Reshaping a nanobody against the UPF0235 protein ENR50_01780

The most distinctive residue at this site was an arginine on a helix, with two glutamates close by in sequence. A binder here had to deal with both signs of charge at once. Around that cluster lay gentler ground: a glycine, a leucine, small serines and alanines, and a polar tail ending in proline. The target was the bacterial UPF0235 protein ENR50_01780, and the binder was a nanobody, which meets its target mainly through three loops: CDR1, CDR2 and CDR3.

Target sequence: MSHSWPREVYTLPALRETALGVLIKVRASPGASRERIAGVHGEALKVAVQAPPEKGKANEAIALAISRSLALRASQVKIHSGESSRDKWFHVEGLSLNEVKERLTGLLQTQP
Starting nanobody sequence: EVQLVESGGGLVQAGGSLRLSCVASGIGSGSDLMAWYRQPPGNERDWVATISGDNTAYADSVKGRFTVSRDNAKNTLYLQMNSLEPEDTATYYCWDYDENIWGQGTLVTVSS

Numbering ran sequentially along each chain. The site comprised target residues Ser67 to Leu72, Glu99, Glu102, Arg103, Gly106, Leu107 and Gln109 to Pro112. All structures here were models, and whether each change helped or hurt binding was likewise computed, never checked at the bench.

Each candidate carried one or more replacements and was compared with the incumbent, the best design so far. If it came out ahead, all its replacements were kept; if not, all were dropped. The starting nanobody could not be placed on the target with confidence, so what its residues touched was unknown.

The first candidate was Ala57Tyr/Tyr97Glu. Position 57 lay in CDR2 and position 97 in CDR3, and neither old residue had a reliable contact to lose. The pair was predicted to weaken binding, so the incumbent stayed. The new tyrosine and glutamate could not be placed reliably either. Glu97 exchanged an aromatic ring for a negative charge, but the two changes came together and neither could be blamed alone.

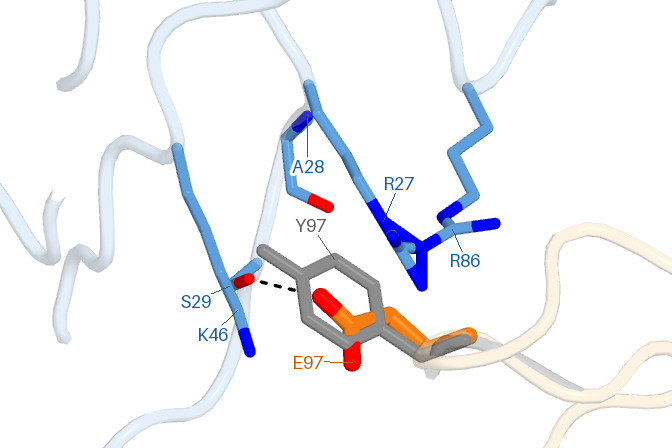
Close-up of Tyr97Glu near target residues Arg27, Ala28, Ser29, Lys46 and Arg86, with the old side chain gray, the new one orange, the target blue, and the old binder laid onto the new pose. Each close-up shows one of several predicted models, with close polar atoms joined by dashes; some don't hold up in repeat predictions, and the text doesn't count them.

Next came Leu33Tyr/Thr56Ile/Asp98Thr, touching CDR1, CDR2 and CDR3 in turn. The old residues' contacts were again unknown. This candidate came out behind in the prediction and was dropped. Its own contacts were no clearer. Tyr33 added polarity, Ile56 removed some, and Thr98 gave up a negative charge, so the trio offered no single explanation.

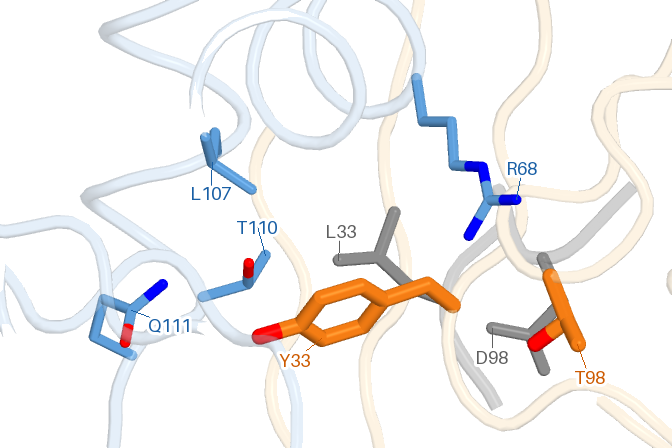
Close-up of Leu33Tyr and Asp98Thr with target residues Arg68, Leu107, Thr110 and Gln111.

Thr50His then tested one CDR2 position by itself. Threonine is small and polar; histidine is larger and carries a ring. What Thr50 touched was not established. The replacement was predicted to destabilize the complex, and threonine was retained. No dependable contact could be assigned to His50, but its extra bulk may have been unwelcome.

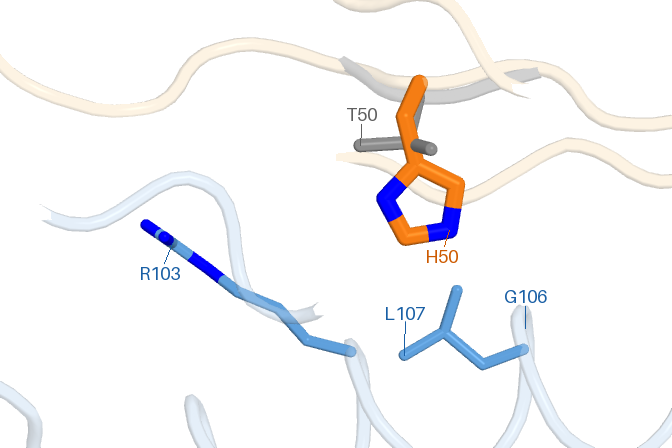
Close-up of Thr50His with target residues Arg103, Gly106 and Leu107, the old binder laid onto the new pose.

Thr50Tyr/Ala57Leu/Tyr97Phe enlarged two CDR2 side chains and, in CDR3, removed only the hydroxyl from a tyrosine. The incumbent gave no trustworthy contacts for any of the three. The result was a predicted loss, and the incumbent stood. The new contacts were equally uncertain. A larger residue at position 50 had again gone with a worse prediction, though here it had company.

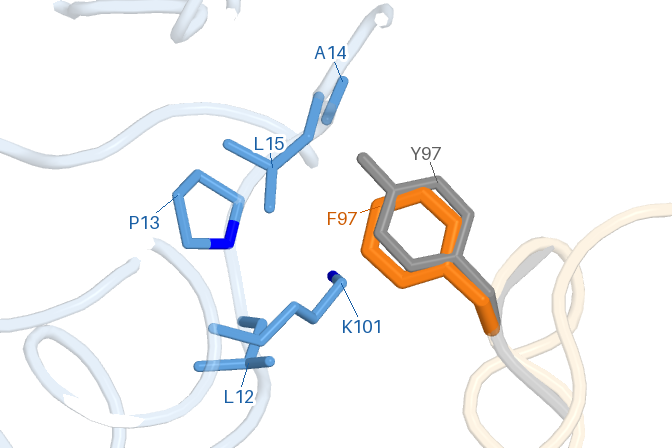
Close-up of Tyr97Phe with target residues Leu12, Pro13, Ala14, Leu15 and Lys101, the old binder laid onto the new pose.

Tyr97Leu changed CDR3 alone, starting from a tyrosine whose partners were unresolved. Binding was predicted to weaken, so Tyr97 remained. Leu97 could not be placed securely. Leucine is still greasy but has neither ring nor hydroxyl, which suggests that greasiness alone was not enough at this position.

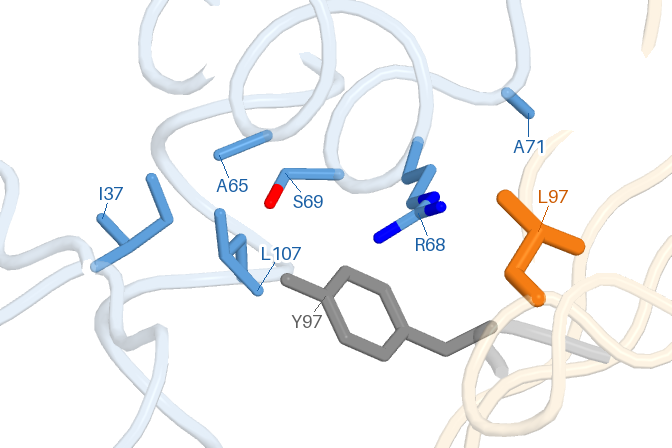
Close-up of Tyr97Leu with target residues Ile37, Ala65, Arg68, Ser69, Ala71 and Leu107.

Thr56Phe/Ala57Asp/Asn100Phe put two large aromatic rings and a negative charge into CDR2 and CDR3. The contacts of the old residues were not known. The candidate fell behind the incumbent in the prediction and was set aside. With its own pose in doubt and three changes made together, the cause could not be separated.

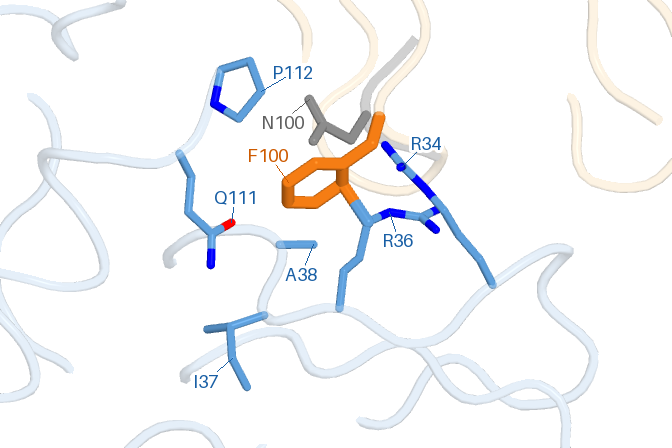
Close-up of Asn100Phe with target residues Arg34, Arg36, Ile37, Ala38, Gln111 and Pro112, the old binder laid onto the new pose.

Thr50Gln/Asn55Leu/Tyr97His came next, with two positions in CDR2 and one in CDR3. Here too the old contacts were unsettled. The trio was predicted to destabilize the complex, and none of it was kept. Nothing firm could be said about what the new residues touched. Leu55 gave up asparagine's polarity, one possible handicap among three.

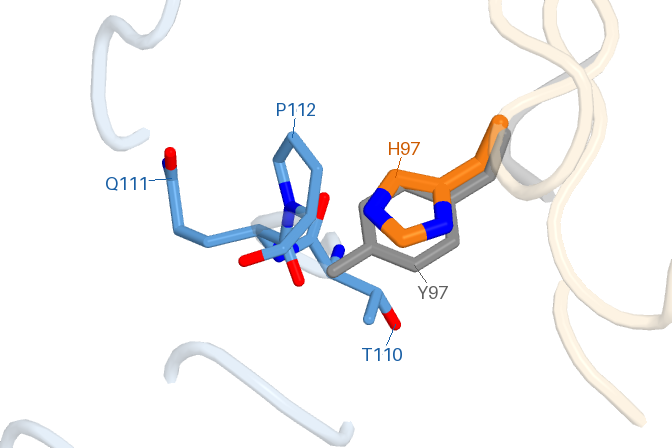
Close-up of Tyr97His with target residues Thr110, Gln111 and Pro112, the old binder laid onto the new pose.

Thr50Ile/Tyr97Trp/Asp98Asn made position 50 greasier, gave position 97 a larger ring, and neutralized the charge at position 98. None of the old residues had a known partner. The prediction was a loss, and the incumbent carried on. The new contacts stayed unresolved. Trp97 was aromatic, so a ring at that position did not guarantee a gain, at least in this company.

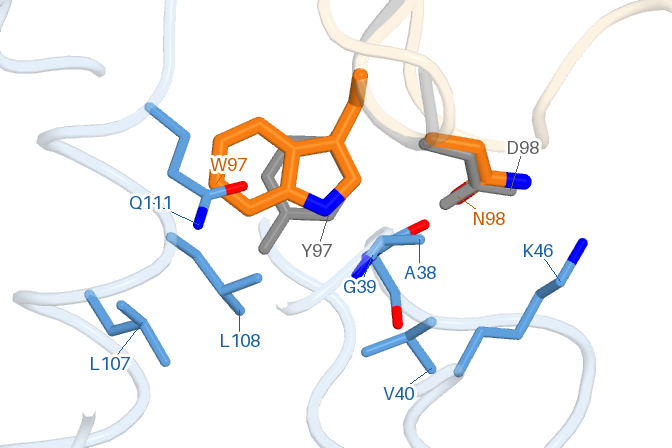
Close-up of Tyr97Trp and Asp98Asn with target residues Ala38, Gly39, Val40, Lys46, Leu107, Leu108 and Gln111, the old binder laid onto the new pose.

Ser52Lys was a lone change in CDR2, from a small polar residue to a long, positively charged one. Ser52's contacts were undetermined. It was predicted to weaken binding, and serine was kept. Where Lys52 reached was uncertain too, so the structure gave no reason.

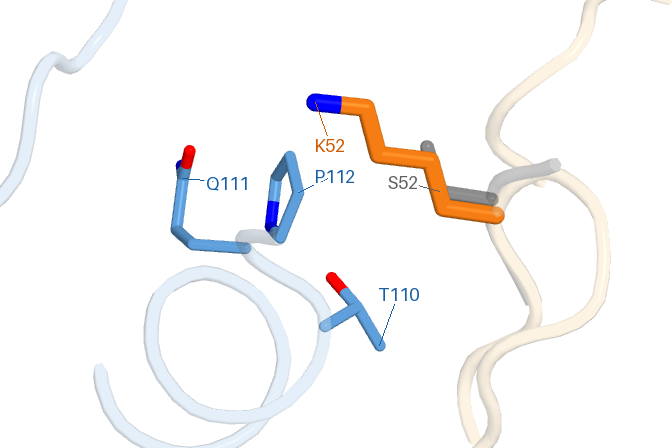
Close-up of Ser52Lys with target residues Thr110, Gln111 and Pro112.

Leu33Pro/Tyr97Arg paired CDR1 with CDR3. Neither old residue had a firmly modelled contact. The candidate came out behind in the prediction and was discarded. Its pose was unreliable as well. Arg97 brought a positive charge where Glu97 had brought a negative one; both candidates lost, but each carried a second change.

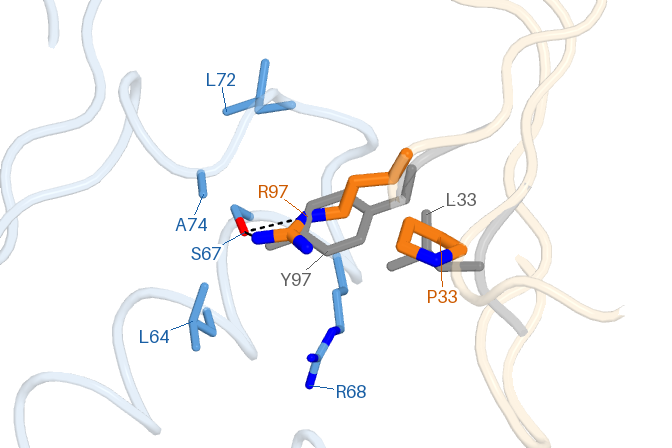
Close-up of Tyr97Arg and Leu33Pro with target residues Leu64, Ser67, Arg68, Leu72 and Ala74, the old binder laid onto the new pose.

Asn55Ser/Trp95Tyr shortened a polar CDR2 side chain and swapped one CDR3 aromatic for a smaller one. What the originals touched remained open. A predicted loss followed, and both originals stayed. The new contacts could not be trusted. Less aromatic surface at position 95 may have contributed, but the serine was not ruled out.

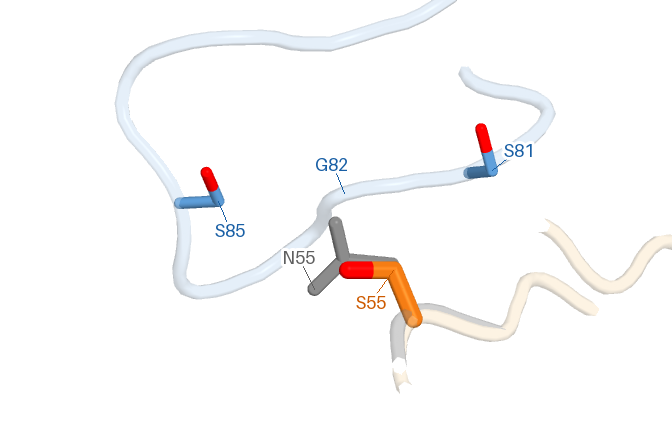
Close-up of Asn55Ser with target residues Ser81, Gly82 and Ser85, the old binder laid onto the new pose.

Thr50Ala trimmed the CDR2 threonine and did nothing else. The threonine's role was still unknown. The smaller residue was predicted to destabilize the complex, so Thr50 held its place. Ala50 had no dependable contacts. Since the larger His50 had also lost when tried alone, a side chain of about threonine's size seemed to suit this position.

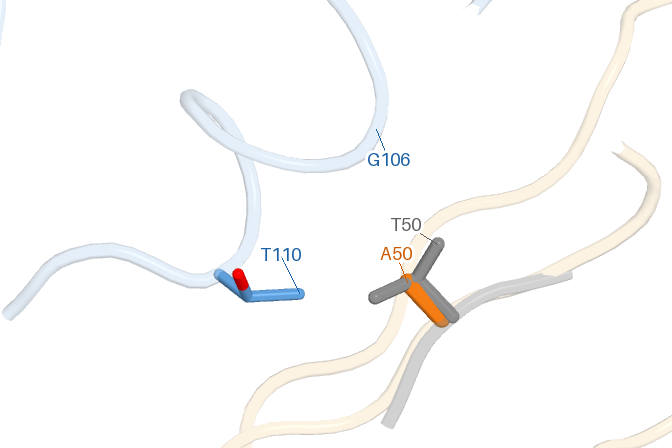
Close-up of Thr50Ala with target residues Gly106 and Thr110.

Trp95Tyr/Tyr97Gln altered two CDR3 positions, again from residues without established contacts. Binding was predicted to weaken, and the incumbent was left unchanged. The new side chains were not placed with confidence. Together they reduced the loop's aromatic surface, a plausible cost that could not be divided between them.

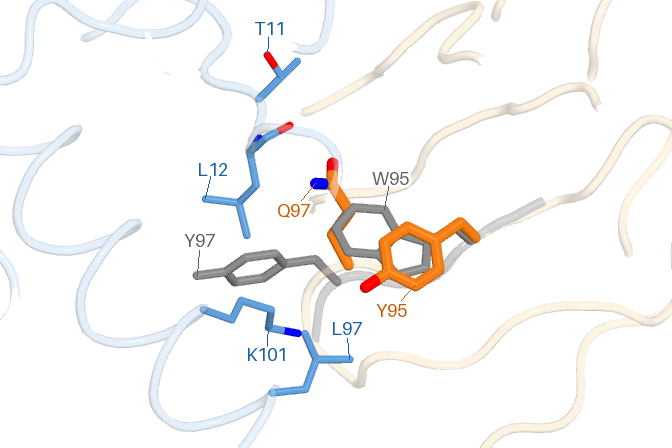
Close-up of Tyr97Gln and Trp95Tyr with target residues Thr11, Leu12, Leu97 and Lys101, the old binder laid onto the new pose.

Asn55Thr/Tyr97Ile joined a CDR2 change to a CDR3 change. The old contacts could not be stated. This candidate, too, trailed in the prediction and was dropped. Its new contacts were unclear. Ile97, like Leu97, was greasy without being aromatic, which may have counted against it.

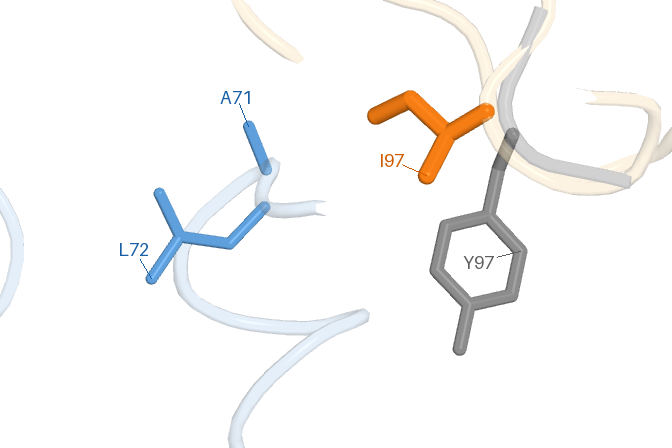
Close-up of Tyr97Ile with target residues Ala71 and Leu72, the old binder laid onto the new pose.

Leu33Met/Ala57Gln/Asn100Trp reached all three loops. The incumbent's contacts at these positions were unknown. The trio was predicted to destabilize the complex, and all three originals were retained. The new pose was no firmer. Trp100 was by far the bulkiest newcomer, but its share of the loss could not be isolated.

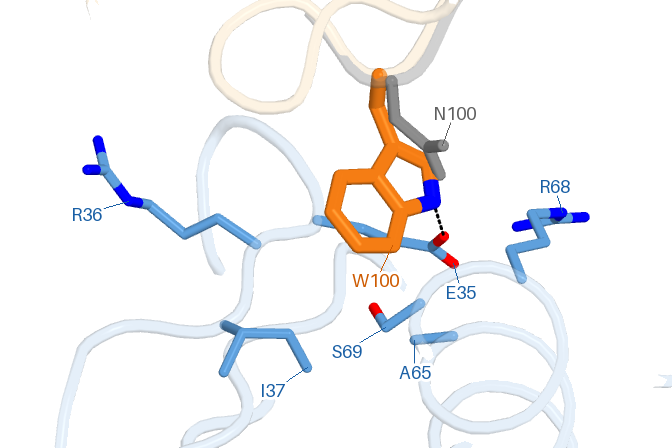
Close-up of Asn100Trp with target residues Glu35, Arg36, Ile37, Ala65, Arg68 and Ser69, the old binder laid onto the new pose.

Asp54Glu/Asn55Arg changed two neighbors in CDR2. The first kept its negative charge on a longer side chain; the second became long and positively charged. Neither original had a known contact. The pair was predicted to strengthen binding and became the incumbent. Glu54 had no lasting contact with the target. The side chain of Arg55 hydrogen-bonded to the backbone of target Thr110 and lay against Thr110, Gln111 and Pro112. Arginine's length and polarity probably suited this polar tail, though the two changes were not tested apart.

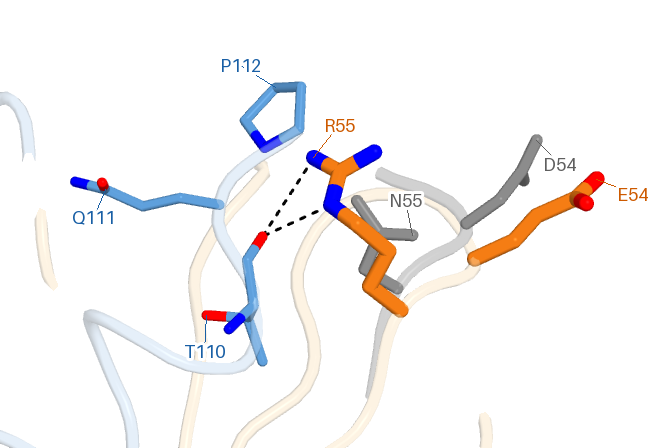
Close-up of Asn55Arg and Asp54Glu with target residues Thr110, Gln111 and Pro112.

Gly30Ser/Leu33His/Asn100Gly was built on that incumbent. Gly30, in CDR1, had no lasting target contact. Leu33, also in CDR1, packed against target Leu107, and the side chain of Asn100, in CDR3, hydrogen-bonded to the backbone of Leu72. The candidate brought a large predicted gain, and all three replacements were carried forward. Ser30 still made no steady contact, His33 only grazed Leu107 and Thr110, and Gly100 only brushed Arg68. Elsewhere, binder Tyr37 now packed against target Ala71, and the side chain of Trp95 hydrogen-bonded to the backbone of Arg68. Against that, Tyr97 lost its packing on Arg68, and binder Lys63 came close to target Arg7, a like charge. The gain may therefore have come more from those aromatic residues than from the new ones.

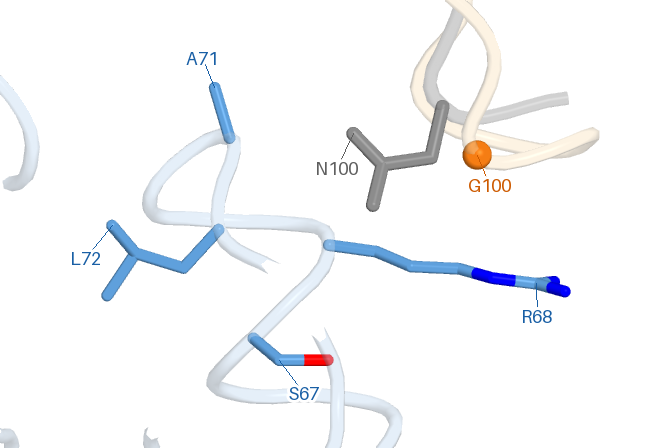
Close-up of Asn100Gly with target residues Ser67, Arg68, Ala71 and Leu72.

Ser52His returned to a CDR2 position where serine made only slight contact with target Thr110. The replacement was predicted to stabilize the complex further, and it joined the incumbent. His52 touched Thr110 just as lightly as serine had, so the contacts did not explain the gain.

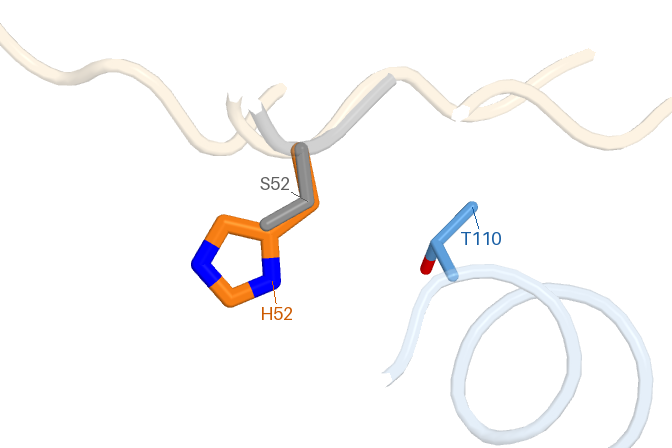
Close-up of Ser52His with target residue Thr110.

That candidate was the best of the series, with a large predicted gain over the starting nanobody and a confidently modelled interface. It carried Gly30Ser, Leu33His, Ser52His, Asp54Glu, Asn55Arg and Asn100Gly.

Final nanobody sequence: EVQLVESGGGLVQAGGSLRLSCVASGIGSSSDHMAWYRQPPGNERDWVATIHGERTAYADSVKGRFTVSRDNAKNTLYLQMNSLEPEDTATYYCWDYDEGIWGQGTLVTVSS

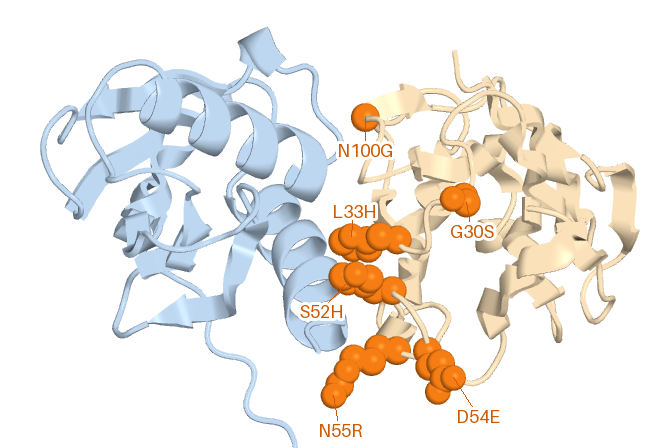
The whole final complex, with the target pale blue, the binder pale orange, and the side chains that differ from the start shown as orange spheres.

What did this target want from a binder? On its polar tail, the predictions favored a long, polar, positively charged side chain at position 55. In the final model Arg55 lay along Thr110, Gln111 and Pro112 and hydrogen-bonded to the backbone of Gln111. Leucine, serine and threonine there all belonged to losing candidates, but arginine arrived with Asp54Glu, so its credit is likely rather than proven.

Beside Gly106 and Thr110, the predictions favored keeping Thr50. Histidine and alanine each lost alone, and tyrosine, glutamine and isoleucine lost in company. At position 52 histidine was favored and lysine was not, for reasons the contacts did not show.

Around Ala71 and Arg68, the model relied on aromatic side chains. Tyr37, Trp95 and Trp102 all packed on Ala71, and Trp95 also hydrogen-bonded to the backbone of Arg68. Both candidates with Trp95Tyr lost, each with another change aboard. Tyr97, which finally packed on Ser69, was also best left alone: all eight substitutes lost, though only leucine was tested by itself. Asp98, whose backbone hydrogen-bonded to Arg68, lost in company as threonine and as asparagine.

Other positions called for more caution. Gly100 was part of a large predicted gain, while phenylalanine and tryptophan there were part of losses, which hints against bulk. His33 shared that same gain, so its own value remains open. Ala57, packed on Gln109, never improved when enlarged, but was never tested alone.

Last, the charged cluster called for care with sign. Trp47 packed on Glu102 and Gly106, and the backbone of Arg45 hydrogen-bonded to Arg103, but Asp46 sat near Glu99, a like charge. New negative charge facing the glutamates, or positive charge facing the arginines, would be best avoided.